The binder covers a patch of strands and loops on a bacterial cyclophilin-like domain-containing protein. One loop presents a proline and a tryptophan, another a proline followed by two lysines, and the strands add tyrosines and asparagines. The binder is an antibody Fv. Every structure and binding outcome described here is computed, not measured.

Target sequence: MNKLIITFMICFFSIVSYAKDNQTMTDVQIKLIMNDKIVTATLVDNETTRDFIKLLPLNLTLEDYANTEKISNLPKKLSTKGVPAGYTPSKGDIAYYAPWGNLAIFHKNFSYSRGLVILAKLDSDIELFEVQGSINVKIELIK

Starting design: VH: QVQLQESGPGLVKPSETLSLTCAVSGHSIDGEDVWGWIRQPPGRGLEWIGSIAVDGSTLTNPSLKSRATISVDTSKNQFSLKLNSVTAADTAVYYCARNLTGYQVFEYWGQGTLVTVSS VL: DIQLTQSPSFLSASVGDRVTIICRASQGITHNLAWYQQKPGKAPKLLIYAADELQSGVPSRFSGSGSGTEFTLTISSLQPEDFATYYCQQWNNLKITFGQGTKVEIK

Structure prediction before any mutation:
């Protein structure tokens, strides 16, 4: 009496192993280089931030907007898949504004904005972004 | 499919306010949309006037910023341009447009409306 | 202010020709350049954005290239419907500006 055993094996282990590309970016930092000054910011993990770091390094000219922020257009649209519809930015936030496709660095609190996605928080030196006028900045990932 | 139609007076007297409305159909104005105004003097090139997002945030051509006001009315599915203190130099075809999301480029355009500034 | 200068301002070509239009920016604009086609009496039509991205529904004979200060629109094989004026546009410093246009006539 021979019993045929059909084993259905689903390799869940391989799927988990390939999920490393979606891992959390806890405590990952970027640096903003402005002439001889270097300022760091801590990334917030989301789909938009994962796209943002693929663009680094970036050379940007930051311009004043609304006396609350410095902004610059990014060279490429970022994904907003799975992010909240908007949020209320705080002083020191670095954000992406999806409608225009720009980076924003807030040096004052601002009201709730639909289409705004948090990318990072400045670790210090927020006052460097309060000076009126254009700022040339290089943004790099800290390894 | 998105369609845009400009409306407003075709003739405006010098020193008065040019006022145009863009009616949007086939799409509800929503939070990721950006809407623009562009003009073209007869036989000449294109000049960007300004753009507005639904939250009321604007970018305006610095040369027109003191005179131009752009607004959006989501309840009427419309956005508008007011240009104060017009002169003959403001005679142009005025286009309304919708941006390609995430870029400052104009994906959909209205047909345009000629506004003549004359006594 | 970022000025865009197109070359040539006017050209005449035959059906099937390769046509090249150049747009030069007065300062670096990375990839923040678009190309539009405008036929007489019509609104402009977006062809190319982000220097080299083809807009949906635009024929593949249109292509864009360049970065920084010099950009090119190429029509690989000119068709009768390509008679139009072509404009470049930039959006690098929060101020949108357009080139002066290039008028293309079919021989």
């Amino acid at each position: 009496m021979n019993k045929l055993i059909i084993t259905f094996m689903i390799c869940f282990f391989s799927i988990v192993s390939y999920a490393k590309d979606n891992q959390t970016m806890t405590d990952v930092q970027i640096k903003l280089i402005m002439n001889d000054k270097i300022v760091t910011a801590t990334l917030v993990d989301n789909e938009t931030t994962r796209d943002f770091i693929k663009l680094l390094p970036l050379n940007l000219t930051l311009e004043d907007y609304a006396n609350t922020e410095k902004i610059s257009n990014l060279p490429k649209k970022l994904s907003t898949k799975g992010v909240p519809a908007g949020y209320t930015p705080s002083k020191g936030d670095i954000a992406y504004y999806a409608p225009w496709g720009n980076l924003a660095i807030f040096h004052k609190n601002f009201s709730y904005s639909r289409g705004l996605v948090i990318l990072a928080k400045l670790d210090s030196d927020i006052e460097l972004f309060e000076v009126q006028g254009s700022i040339n900045v290089k943004i790099e990932l800290i390894k | 499919q998105v369609q845009l139609q400009e409306s407003g007076p075709g003739l405006v007297k010098p020193s008065e306010t040019l006022s145009l409305t863009c009616a949007v159909s086939g799409h509800s104005i929503d939070g990721e949309d950006v809407w623009g105004w562009i003009r073209q003097p007869p036989g000449r090139g294109l000049e960007w006037i300004g753009s507005i997002a639904v939250d009321g945030s604007t970018l305006t051509n610095p040369s027109l910023k003191s005179r131009a006001t752009i607004s959006v009315d989501t309840s009427k599915n419309q956005f508008s341009l007011k240009l104060n203190s017009v002169t003959a130099a403001d005679t142009a075809v005025y286009y309304c447009a919708r941006n390609l999301t995430g870029y400052q480029v104009f994906e959909y355009w209205g047909q345009g409306t000629l506004v003549t500034v004359s006594s | 202010d970022i000025q865009l200068t197109q070359s040539p301002s006017f050209l005449s070509a035959s059906v099937g020709d390769r046509v090249t239009i150049i747009c030069r920016a007065s300062q670096g604009i990375t990839h923040n350049l678009a190309w539009y086609q405008q036929k007489p009496g019509k609104a402009p039509k977006l062809l190319i954005y982000a220097a080299d991205e083809l807009q949906s529904g635009v024929p593949s004979r249109f292509s864009g290239s360049g970065s920084g200060t010099e950009f090119t629109l190429t029509i690989s094989s000119l068709q009768p419907e390509d008679f139009a004026t072509y404009y470049c546009q930039q959006w690098n410093n929060l101020k949108i500006t357009f080139g002066q246009g290039t008028k293309v006539e079919i021989k």

Numbering is sequential along each chain. Binder residues are marked VH or VL, and unmarked residues belong to the target. At the start, the VH loops gather around Y97, P99 and W100 and reach to Y65 and K77, while VL CDR3 meets E63, I71 and N73.

## Variant 1: VH G31D

VH G31, in CDR1, only grazes P99 and R114. With aspartate here, the predicted interface is more stable, and the substitution is kept. The new side chain lies against R114 and forms a salt bridge with it. The gain probably comes from pairing a charge that glycine leaves unanswered.

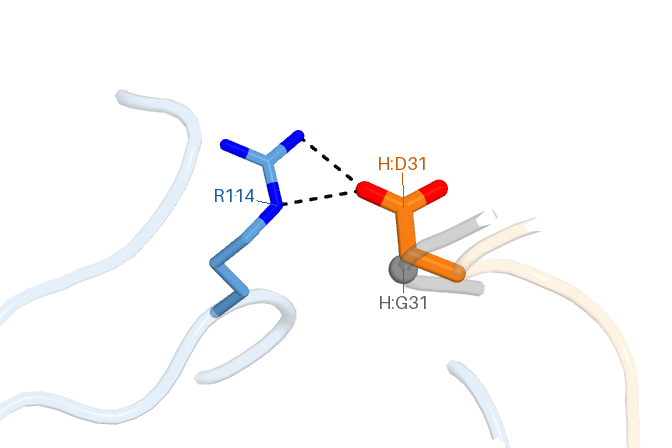
VH G31D beside target R114, with the old side chain in gray, the new one in orange and target residues in blue. In every panel, a dashed line is a polar contact in that particular model; the description keeps to bonds found in a majority of the models.

## Variant 2: VL T30K

VL T30, in CDR1, has marginal contact with N59 and P75. Once it becomes lysine, the modelled interaction is undermined, so threonine stays. The lysine merely brushes N59, L60 and T61. Elsewhere VH CDR2 gains hydrogen bonds, but some packing and the salt bridge from VL E53 to K76 are lost. Added positive charge may be unwelcome near the target's lysine loop.

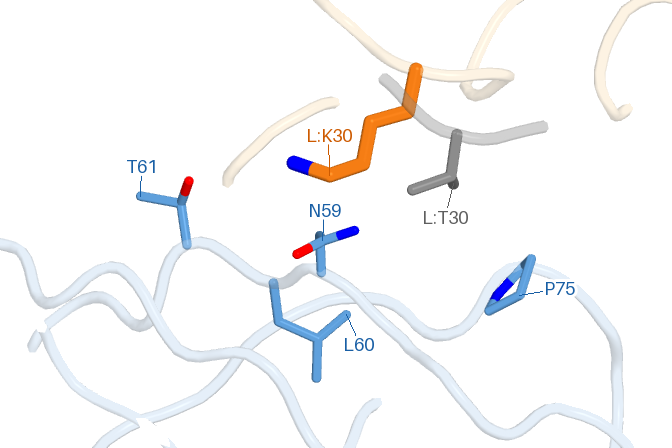
VL T30K with target N59, L60, T61 and P75.

## Variant 3: VL N32F

VL N32, also in CDR1, lightly touches N73, L74 and P75. Phenylalanine leaves the predicted stability of the complex about unchanged and is not adopted. Its ring fits against the same stretch more closely, but added contact evidently need not bring a net gain.

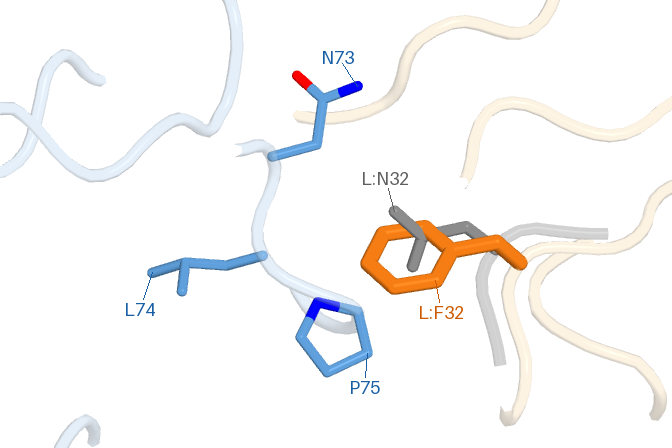
VL N32F with target N73, L74 and P75.

## Variant 4: VH S57L/Q104H

VH S57, in CDR2, hydrogen-bonds to W100, while VH Q104, in CDR3, rests on W100 and bonds to N73. If both are replaced, the binder is expected to bind worse than the best design so far, and the pair is dropped. Leucine meets Y65, Y97 and W100 but cannot supply serine's hydrogen bond, whereas histidine retains glutamine's contacts. K76 loses its packing with VH Y103 and its salt bridge. These losses may explain the result, though neither substitution can be singled out.

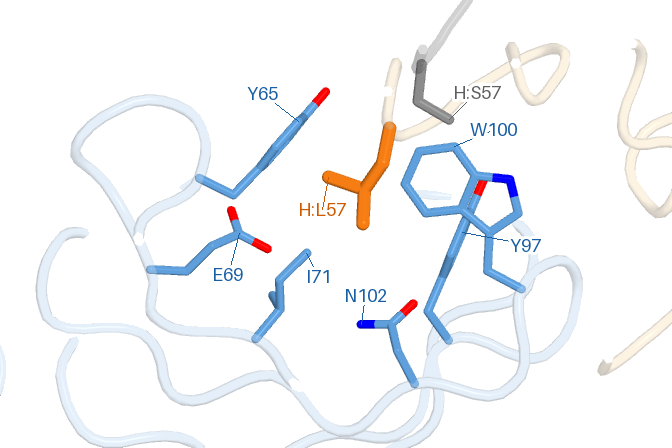
VH S57L with target residues including Y65, Y97 and W100.

## Variant 5: VH D55E

VH D55, in CDR2, hydrogen-bonds to Y97. The modelled interface with glutamate is about as stable as before, and aspartate remains. The longer acid makes the same bond, suggesting some latitude in reach. VH Q104 loses its bond to N73 at no apparent cost.

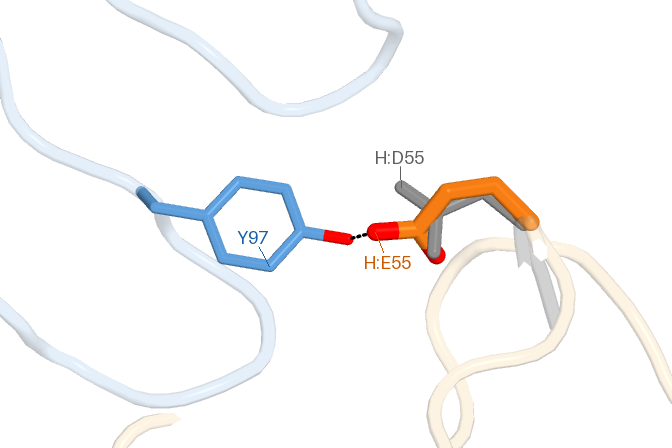
VH D55E with target Y97.

## Variant 6: VH Q104T

VH Q104 spans N73 and W100 in the best design so far. Once it is shortened to threonine, the predicted interaction is severely undermined, and glutamine is retained. Threonine scarcely reaches W100 and makes no bond to N73. Despite new contacts elsewhere, VL loses its salt bridge to K76, a backbone bond to N73 and packing against E63. A short, branched side chain probably cannot fill the space beside the tryptophan.

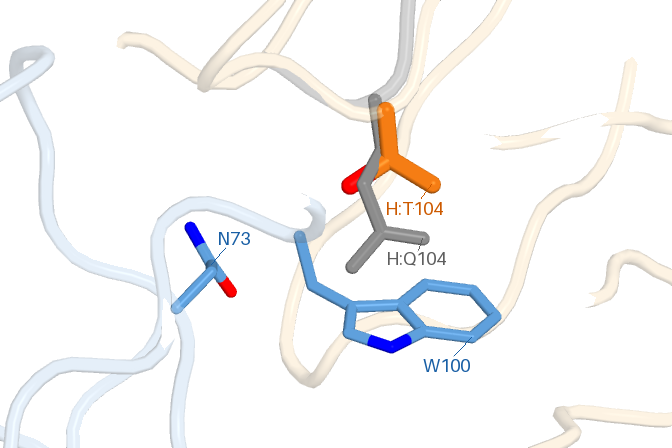
VH Q104T with target N73 and W100.

## Variant 7: VH G102N

VH G102, in CDR3, skims K77, Y96 and the stretch from A98 to G101. Asparagine is predicted to destabilize the complex greatly and is discarded. No reliable bound arrangement emerges, so there are no new contacts to inspect. The site may lack room for a side chain, or the loop may need a backbone shape that glycine adopts most easily.

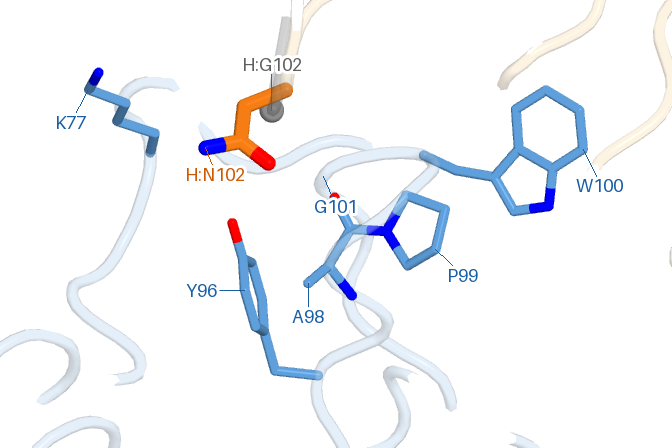
VH G102N with target K77, Y96 and A98 through G101.

## Variant 8: VH S51R/Y103M

VH S51, in CDR2, sits against W100. VH Y103, in CDR3, lies along K76 and K77 and hydrogen-bonds to the K77 backbone. With both substitutions, the binder is expected to bind far worse, and neither is kept. The complex cannot be modelled with confidence. Crowding by arginine and loss of the tyrosine's contacts are both plausible causes.

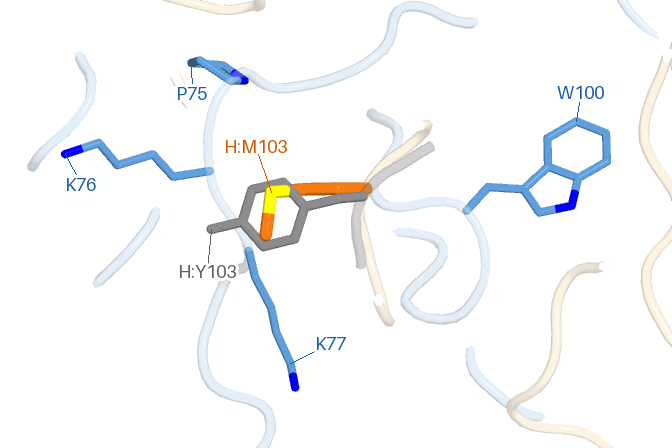
VH Y103M with target P75, K76, K77 and W100.

## Variant 9: VH T58V

VH T58, in CDR2, hydrogen-bonds to Y65 through its backbone. The computed interface with valine is about as stable as before, so threonine stays. The bond persists, as is reasonable for a main-chain contact when the side chain keeps its shape.

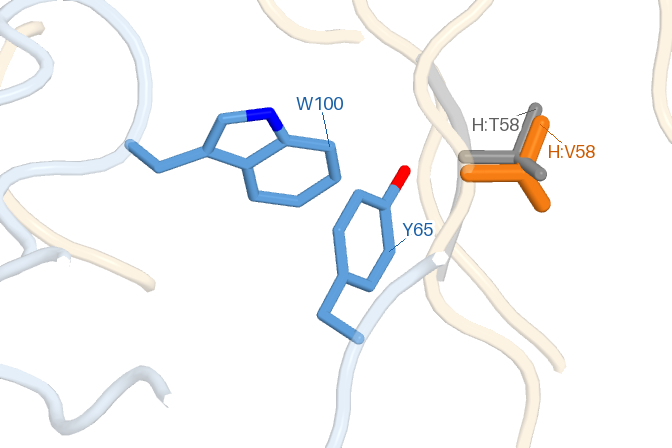
VH T58V with target Y65 and W100.

## Variant 10: VH L59R/VL N32M

VH L59, in CDR2, nestles against Y65 and W100, and VL N32 is only loosely in touch with N73, L74 and P75. Once both are replaced, the predicted interaction is strengthened, and this becomes the best design so far.

Arginine keeps contact with W100 and adds hydrogen bonds to N73 and N102, while methionine settles along N73 to P75. VH Q104 trades its bond to N73 for one to the W100 backbone, and VH T58 loses its bond to Y65. Arginine's aliphatic stem and polar tip seem suited to an aromatic ring bordered by amides, but the credit cannot be divided between the substitutions.

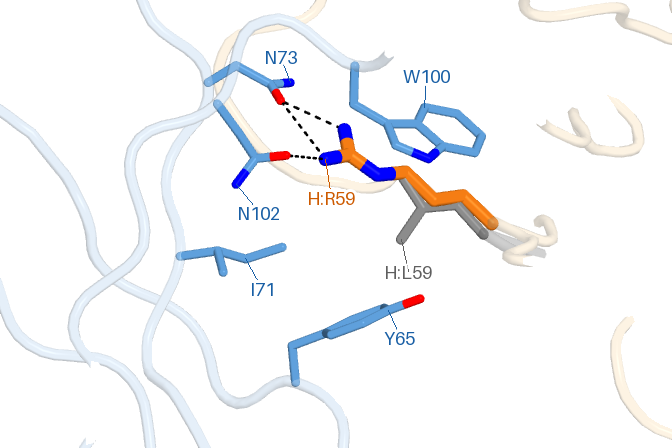
VH L59R with target Y65, I71, N73, W100 and N102.

## Variant 11: VH S51F

VH S51, which abuts W100, now changes alone. Phenylalanine destabilizes the modelled complex and is set aside. The ring finds no lasting contact with the target. Although other contacts form, W100 loses its hydrogen bond with VH S57 and its packing with VH Q104. Bulk here probably disturbs the tryptophan's surroundings, which would also fit the earlier variant with arginine at this position.

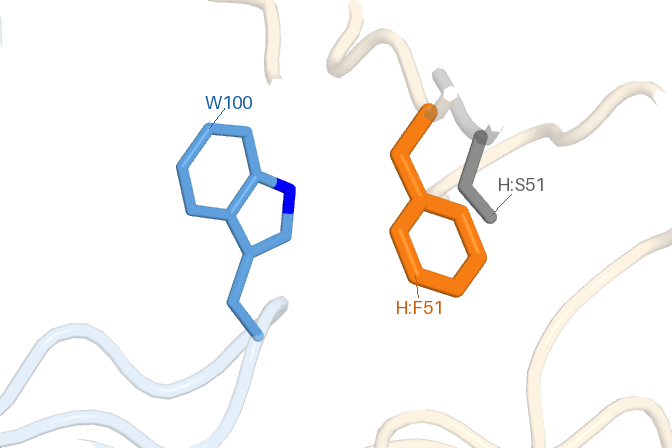
VH S51F with target W100.

## Variant 12: VL H31I

VL H31, in CDR1, makes only glancing contact with P75. If it becomes isoleucine, the binder is predicted to bind better, and the substitution is carried forward. Isoleucine fits against P75 and K76. Its hydrocarbon surface likely complements the proline ring and the aliphatic part of the lysine.

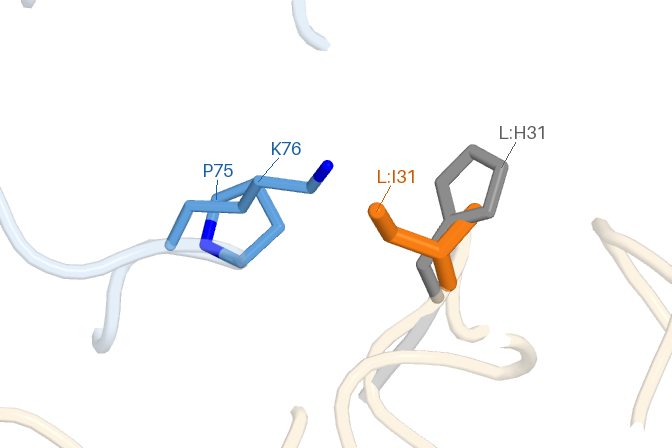
VL H31I with target P75 and K76.

## Variant 13: VH Y103E

VH Y103 still covers K76 and K77 and bonds to the K77 backbone. The predicted interface with glutamate is less stable, so tyrosine stays. The backbone bond survives, but the packing disappears, as does a bond from VL W91 to the L74 backbone. No salt bridge compensates, suggesting that a broad ring serves these lysines better here than an opposite charge.

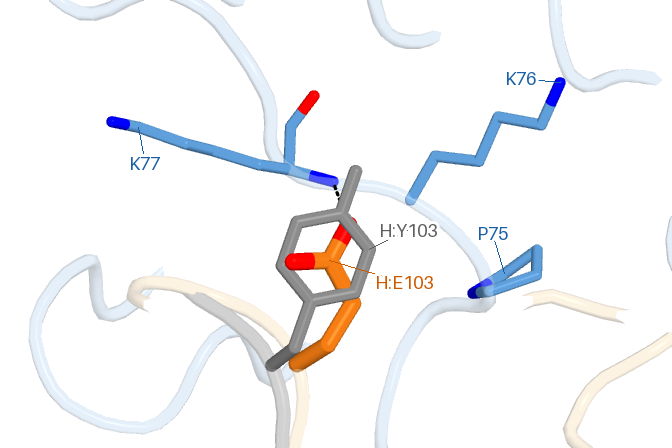
VH Y103E with target P75, K76 and K77.

## Variant 14: VH V34I/Y103Q

VH V34, in CDR1, rests against P99 and W100, and VH Y103 against the lysine pair. Once both are replaced, the modelled interaction is weakened, and neither substitution is adopted. Isoleucine preserves valine's contacts, but glutamine hardly engages P75, K76 or K77, and VL W91 again loses its bond to L74. Loss of the ring is the likelier cause, although the isoleucine is not tested alone.

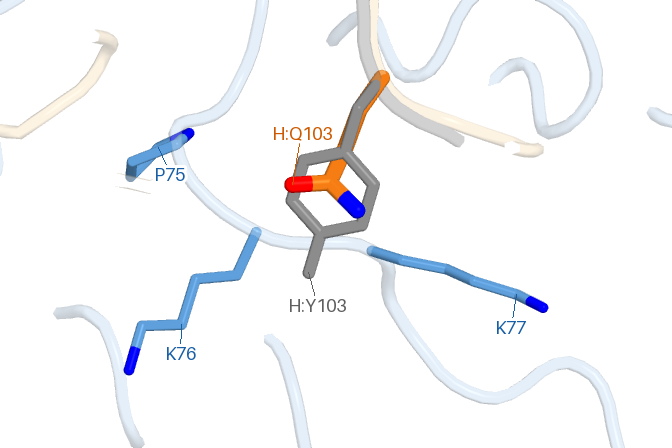
VH Y103Q with target P75, K76 and K77.

## Variant 15: VH A53L

VH A53, in CDR2, sits against W100. Leucine leaves the computed stability about unchanged, and alanine is retained. The larger side chain reaches Y97 and P99 as well as W100. There appears to be room for it, but the contacts do not explain why it brings no benefit.

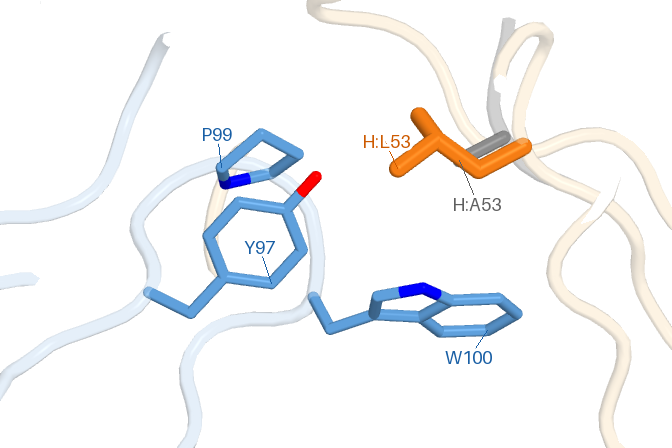
VH A53L with target Y97, P99 and W100.

## Variant 16: VH R59S/VL L94G

VH R59 bonds to N73 and N102 and leans on W100, while VL L94, in CDR3, covers E63 and I71. If both are shortened, the binder is expected to bind worse, so both stay. Serine still meets W100 but lacks arginine's hydrogen bonds, and glycine only grazes N73. VH Q104 regains its bond to N73, while VL W91 loses its bond to L74. Either truncation, or both, could account for the decline.

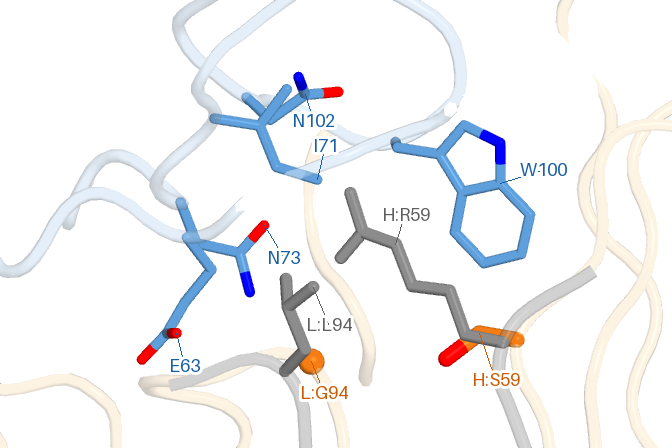
VH R59S/VL L94G with target E63, I71, N73, W100 and N102.

## What the target wants

The best design overall carries VH G31D/L59R and VL H31I/N32M. It is predicted to bind far better than the starting design, and its interface is modelled with confidence.

Final design: VH: QVQLQESGPGLVKPSETLSLTCAVSGHSIDDEDVWGWIRQPPGRGLEWIGSIAVDGSTRTNPSLKSRATISVDTSKNQFSLKLNSVTAADTAVYYCARNLTGYQVFEYWGQGTLVTVSS VL: DIQLTQSPSFLSASVGDRVTIICRASQGITIMLAWYQQKPGKAPKLLIYAADELQSGVPSRFSGSGSGTEFTLTISSLQPEDFATYYCQQWNNLKITFGQGTKVEIK

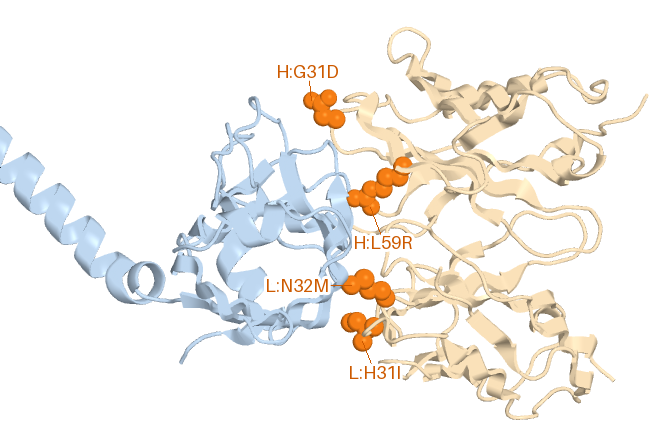
The final complex, with the target in pale blue, the binder in pale orange and side chains that differ from the start as orange spheres.

The predictions favor a close enclosure of W100, built from compact residues at VH 34, 51 and 57, a long polar side chain at VH 104, and alanine or leucine at VH 53. Around it they favor acids at VH 31 for R114 and at VH 55 for Y97, glycine at VH 102, tyrosine at VH 103 along the lysines, and isoleucine at VL 31 against P75 and K76. Arginine at VH 59, methionine at VL 32 and leucine at VL 94 are also favored, though only on the evidence of paired substitutions. VL E53 and VL W91, never varied, complete the interface at K76 and at N73 and L74.

The predictions argue against bulk at VH 51, replacing the glycine at VH 102, removing the ring at VH 103, shortening VH 104 and placing lysine at VL 30. They favor strengthening loose contacts with matching chemistry while leaving VH CDR3 intact.